Client: The target is 7,8-dihydroneopterin aldolase from Victivallales: MDRIFISGLRVNAIIGCYPAERERRQGVTIDVELETDLAEAARSDELADTVNYAEIEERIQALAAGSSFKLIEALAGAVGRLVLEYDAVRRAKVRIDKPGAAQHARSVAVELEFQREK

The starting minibinder, 64 residues long, is: GLVWRVEMRLPIYGSDDAAVMVLIHKTQGAAEEFVARAIEDFVDRGLRSDEFSLVIAQIPEDDQ

Structure prediction before any mutation:
Amino acid sequence: MDRIFISGLRVNAIIGCYPAERERRQGVTIDVELETDLAEAARSDELADTVNYAEIEERIQALAAGSSFKLIEALAGAVGRLVLEYDAVRRAKVRIDKPGAAQHARSVAVELEFQREK
Amino acid sequence: GLVWRVEMRLPIYGSDDAAVMVLIHKTQGAAEEFVARAIEDFVDRGLRSDEFSLVIAQIPEDDQ
Repeated sequence: MDRIFISGLRVNAIIGCYPAERERRQGVTIDVELETDLAEAARSDELADTVNYAEIEERIQALAAGSSFKLIEALAGAVGRLVLEYDAVRRAKVRIDKPGAAQHARSVAVELEFQREK
Repeated sequence: GLVWRVEMRLPIYGSDDAAVMVLIHKTQGAAEEFVARAIEDFVDRGLRSDEFSLVIAQIPEDDQ
């Protein structure tokens, strides 16, 4: 299996459980690693036979910008669910990095792996 | 020791398949809190409660 990396995607999203966080957007960084079969895409040189990375990036941007998840794990779940809509994607690893809100708090990041049930 | 494994299954739009992810929590309370908040988050986003699942299992720490 080959891997595709969508790295450093910055999105302003409503994320977190604190009351102030429900009212303001925070800049999160989303990284996605897609496990796919790139051999077919390289052979055909057809967009329809490959994973449309630009479309995935745009859809992740829209998803996160339009969301109000409390848990970064839930936002990661939504991203994983989205990229697995593409049949060529066999697994997805999603990392979300949320900046710390308090001076003694560090950034919080999760990295979660999603696979198809079937 | 024991840990708490949460398996989350989310429906893949336009498919009869699901996206599956696993989380490990060190306490039962943390696993239960995660499950409750995750359910709220996905229901608020328009998933019906019967479309997805989160299942908690207690497992030995060396099995994770």

Where do they meet?

Consultant: The binder's second strand pairs with the target backbone at Gln115 and Glu117, while its helix rests against target Phe69, Leu71 and Ala74. All structures and binding effects here are computed predictions, not measurements.

Client: Binder Leu23, in that strand, touches target Glu73 and Leu112. Is Leu23Pro likely to hurt the interaction?

Consultant: Yes, severely; the prediction finds no reliable bound arrangement. Proline lacks a backbone NH and probably distorts the pairing strand.

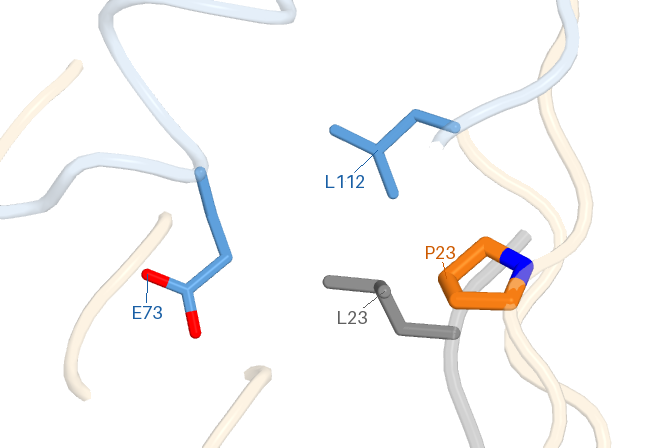
Leu23Pro beside target Glu73 and Leu112, with the old side chain gray, the new one orange and target residues blue. These views use one predicted model apiece and draw its polar contacts as dashes; only those that persist from model to model count as bonds in the text.

Client: Binder Glu7, in the first strand, makes no consistent target contact. Does Glu7Arg improve recognition?

Consultant: Yes, predicted recognition improves, and this becomes the current lead. Arg7 forms a salt bridge with target Glu117, an acidic neighbour that plausibly suits arginine better than glutamate.

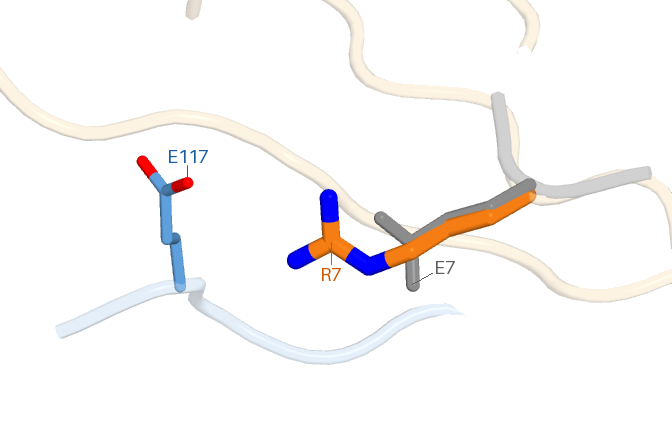
Glu7Arg with target Glu117.

Client: Nearby, binder Arg9 lies against target Glu117 and salt-bridges it. Tell me whether Arg9Ala binds better or worse than the current lead.

Consultant: Worse, by prediction. Ala9 has no lasting contact, and binder Asp16 loses its bonds to target Lys118. New packing by binder Asp17 and Ala19 apparently cannot compensate.

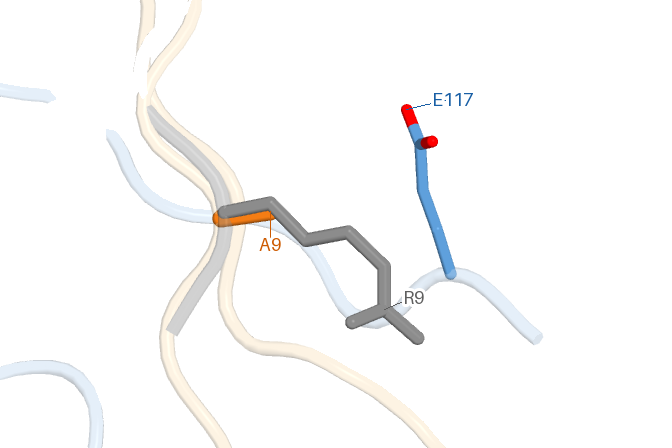
Arg9Ala with target Glu117.

Client: Binder Ile12, in a loop, nestles against target Leu84 and Glu85. Is Ile12Asn likely to hurt?

Consultant: Yes, the predicted loss is large, with no dependable docking. Polar asparagine is probably a poor partner for the target's leucine.

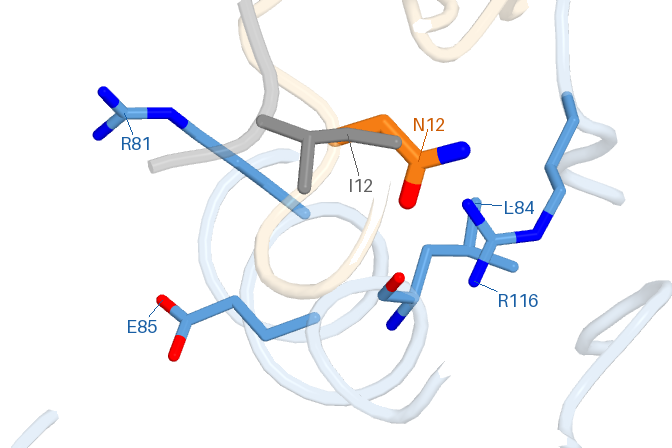
Ile12Asn laid onto the earlier design's pose, near target Leu84 and Glu85.

Client: Binder Met21, in the second strand, contacts target Leu112 and Phe114. Does Met21Arg improve recognition?

Consultant: No, predicted recognition worsens sharply, and no convincing complex emerges. The swap likely forces a charge into a hydrophobic patch.

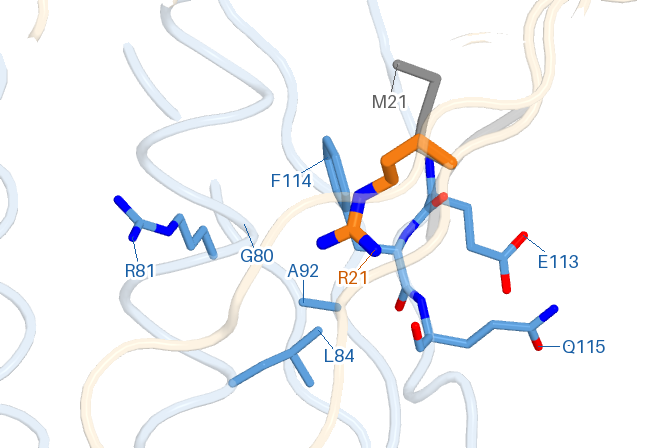
Met21Arg laid onto the earlier design's pose, near target Arg81, Leu84 and Phe114.

Client: Binder loop residue Asp17 salt-bridges target Arg116 and hydrogen-bonds to the backbone of Glu117 and Lys118, despite Glu117's like charge. Is Asp17Pro better or worse?

Consultant: Far worse in the prediction, with no settled placement. Proline cannot supply those side-chain bonds and may also bend the loop.

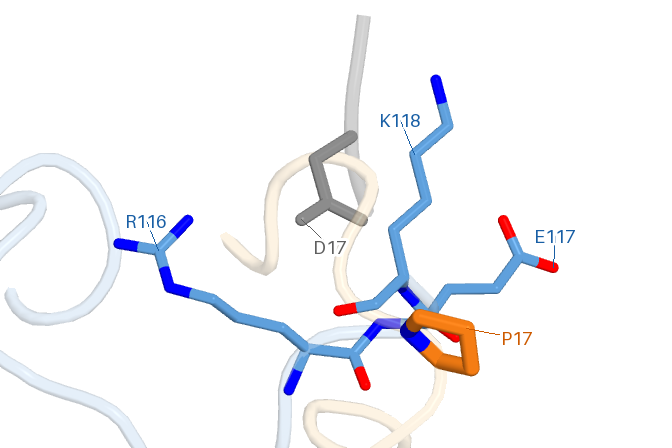
Asp17Pro laid onto the earlier design's pose, near target Arg116, Glu117 and Lys118.

Client: Asp41, on the binder helix, touches target Phe69, Lys70 and Ala74 and hydrogen-bonds to the backbone of Lys70 and Leu71. Is Asp41Tyr likely to hurt?

Consultant: Yes, badly; no trustworthy complex is predicted. A compact carboxylate suits exposed backbone NH groups, whereas tyrosine probably crowds that target loop.

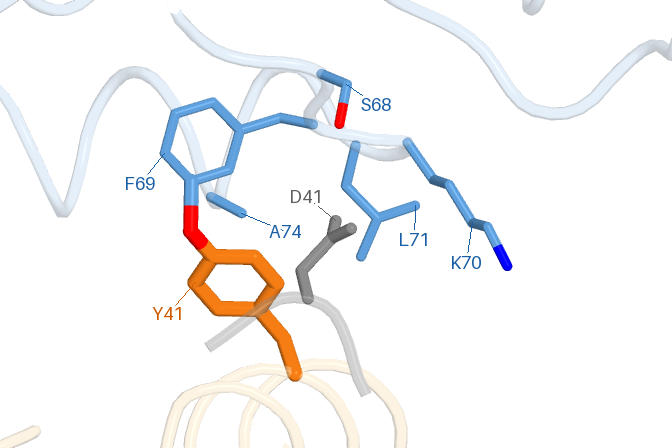
Asp41Tyr with target Phe69, Lys70, Leu71 and Ala74.

Client: Back at binder Met21, against target Leu112 and Phe114, does Met21Ile improve recognition?

Consultant: No, it is predicted to be far worse, without a clear binding mode. Hydrophobicity alone seems insufficient: the patch may need methionine's flexible, unbranched reach as well as its neutrality.

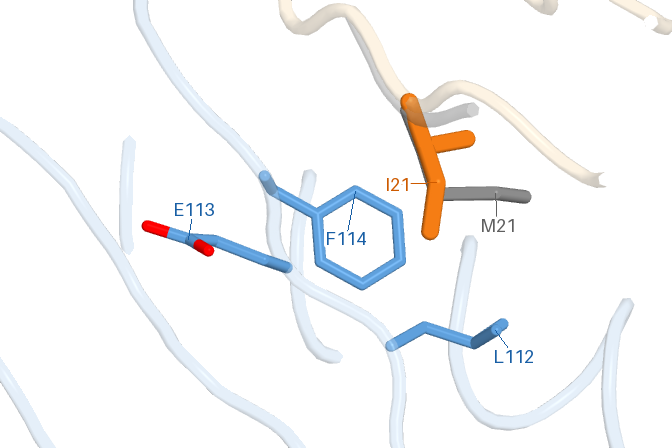
Met21Ile with target Leu112, Glu113 and Phe114.

Client: Binder Met8, in the first strand, only grazes target Glu73, Gly77 and Phe114. Does Met8Arg leave binding better or worse?

Consultant: Much worse, as modelled, and the binder's placement becomes uncertain. Such light contacts hardly explain that; perhaps arginine buries a charge or disturbs the binder's fold.

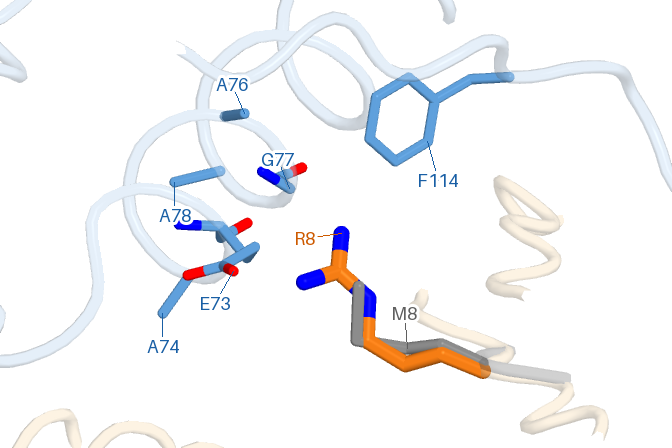
Met8Arg laid onto the earlier design's pose, near target Glu73, Gly77 and Phe114.

Client: Is Arg9Tyr, replacing a binder arginine paired with target Glu117, likely to hurt?

Consultant: Yes, a large loss is predicted. Tyr9 merely brushes Glu117, while binder Pro11 and Asp16 lose their bonds to target Arg81 and Lys118, respectively. Despite some new packing elsewhere, the ring may unsettle the neighbouring loop.

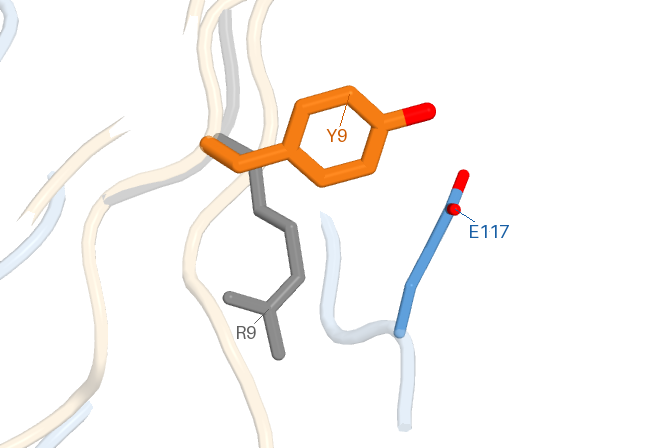
Arg9Tyr with target Glu117.

Client: Binder Asp17 bonds to target Arg116, Glu117 and Lys118. Does Asp17Trp improve recognition?

Consultant: No, predicted recognition falls steeply, leaving no credible docking. Tryptophan and proline both remove the carboxylate, suggesting that its polar network matters.

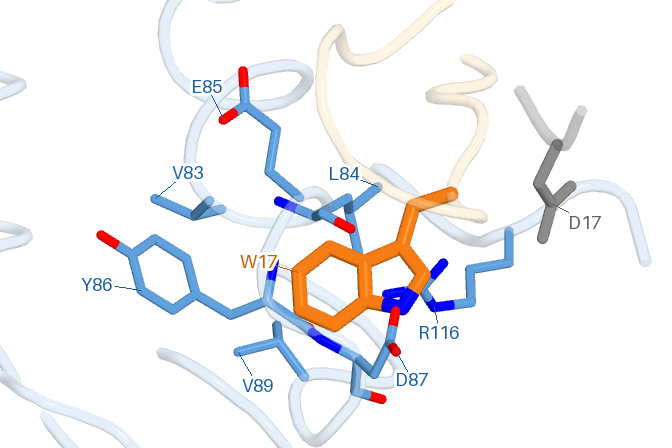
Asp17Trp laid onto the earlier design's pose, near target Leu84, Glu85 and Arg116.

Client: Binder loop residue Tyr13 leans on target Glu85. Tell me whether Tyr13Lys is better or worse.

Consultant: Better, by prediction, so it joins Glu7Arg in the current lead. Lys13 still touches Glu85. No salt bridge appears, but the opposite charges may attract more loosely.

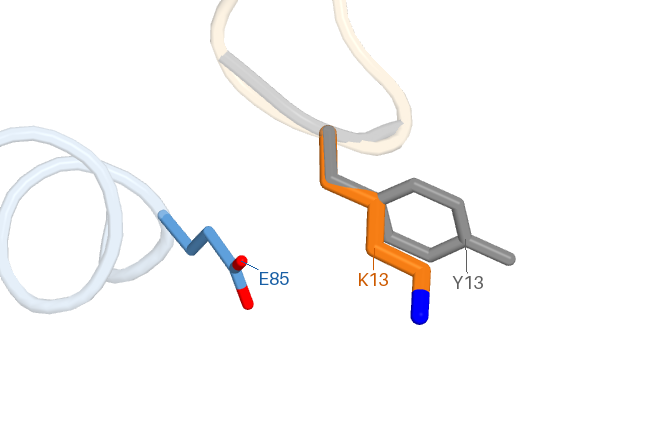
Tyr13Lys with target Glu85.

Client: Arg45, on the binder helix, contacts target Phe69. Is Arg45Phe likely to hurt?

Consultant: No, it is predicted to help greatly, and the current lead takes it on. Phe45 fits against target Leu63, Phe69 and Ala78, a nonpolar cluster that likely prefers a ring to a charge. Binder Ala18 and Ala19 also gain packing against target Glu117 and Arg81, respectively.

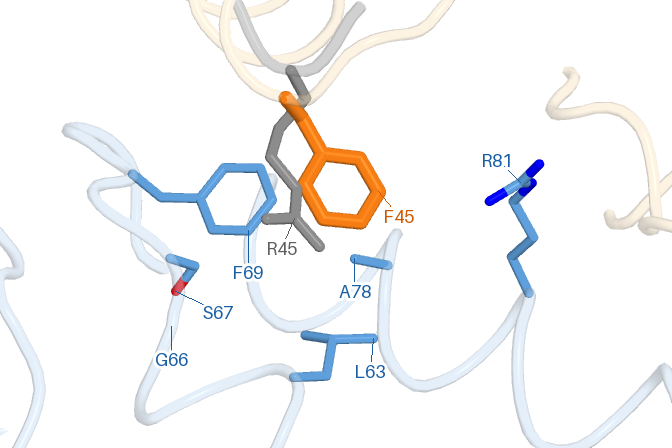
Arg45Phe with target Leu63, Phe69 and Ala78.

Client: Binder Arg9 still bridges to target Glu117. Does Arg9Val improve recognition?

Consultant: No, predicted recognition is about unchanged, so Arg9 stays. Val9 scarcely reaches Glu117, and binder Arg7 loses its bridge too. Charge alone therefore cannot explain the alanine and tyrosine trials. Valine may support the strand better, or Phe45, absent then, may cushion the loss.

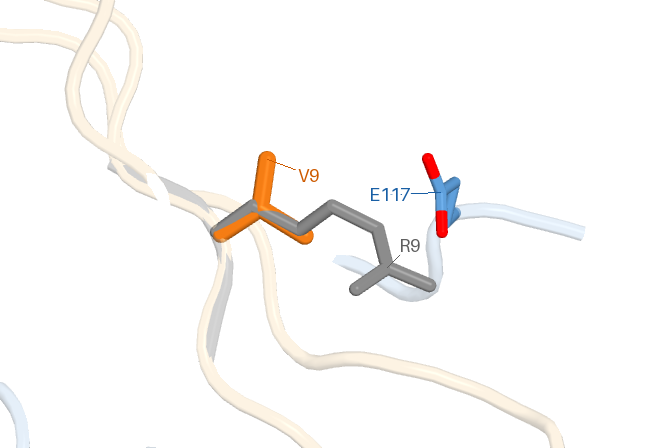
Arg9Val with target Glu117.

Client: Binder Leu54, in the third strand, has no regular target contact. Is Leu54Phe better or worse?

Consultant: Neither; modelled binding looks about equal, and Leu54 stays. Phe54 also makes no lasting contact, probably because it sits outside the interface.

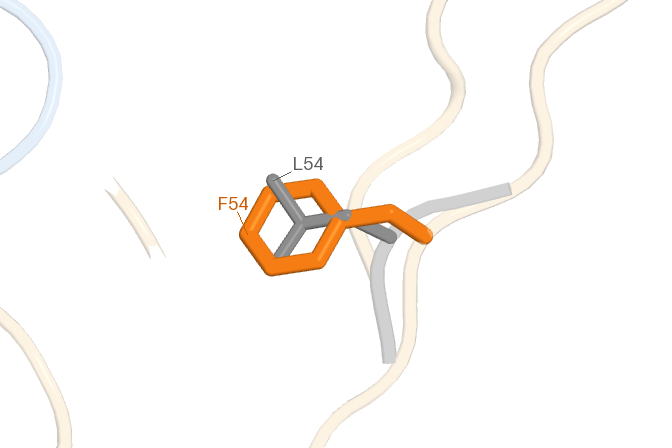
Leu54Phe, with no target residue close enough to draw.

Client: Returning to binder Leu23, against target Glu73 and Leu112, is Leu23Arg likely to hurt?

Consultant: No, the predicted interaction stays about the same, and the current lead keeps leucine. Arg23 gives up Leu112 but salt-bridges Glu73, and binder Met8 settles against target Phe114, plausibly an even trade. That suggests proline's problem lies in the backbone.

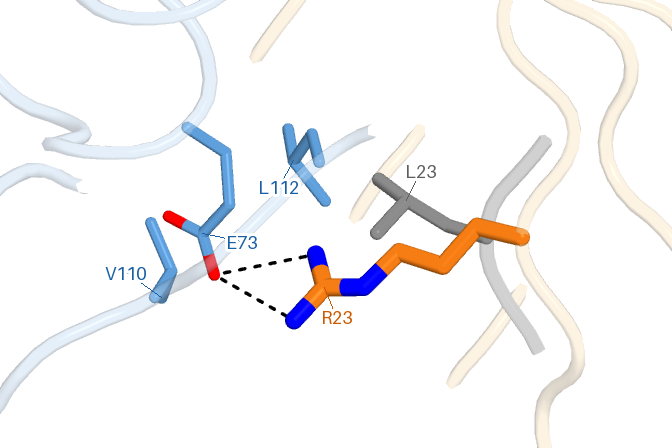
Leu23Arg with target Glu73, Val110 and Leu112.

Client: Binder Arg7 salt-bridges target Glu117. Does Arg7Ala improve recognition?

Consultant: No, predicted recognition is essentially unaffected, so Arg7 remains. Ala7 loses the bridge, so the earlier gain may owe more to removing glutamate, although the intervening swaps could mask the bridge's value.

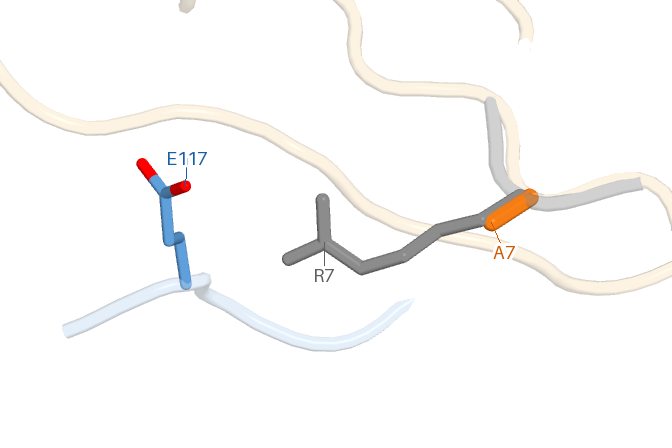
Arg7Ala with target Glu117.

Client: Which design ranks best overall?

Consultant: Glu7Arg+Tyr13Lys+Arg45Phe, with a confidently modelled interface and far better predicted binding than the start: GLVWRVRMRLPIKGSDDAAVMVLIHKTQGAAEEFVARAIEDFVDFGLRSDEFSLVIAQIPEDDQ

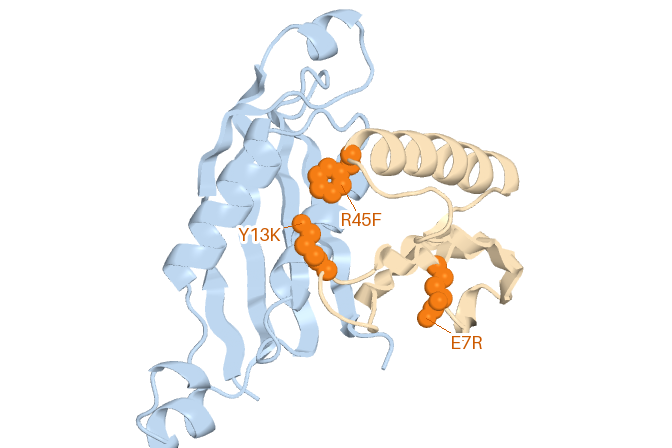
The final complex, with the target pale blue, the binder pale orange and side chains differing from the start as orange spheres.

Client: What does this target want from a binder?

Consultant: The predictions favor nonpolar anchors around a paired strand: binder Phe45 against target Leu63, Phe69 and Ala78, binder Met21 against target Leu112 and Phe114, and binder Ile12 against target Leu84. They also favor aspartates at binder positions 17 and 41, where small carboxylates bond to the target backbone.

Near the target's acidic Glu85 and Glu117, they favor lysine at binder position 13, a nonacidic residue at 7 and arginine at 9, with valine tolerated there in the best design. Binder position 23 accepts leucine or arginine.

They argue against proline at binder positions 17 and 23, arginine at 8 and 21, isoleucine at 21, asparagine at 12, alanine at 9, and bulky aromatics at 9, 17 and 41.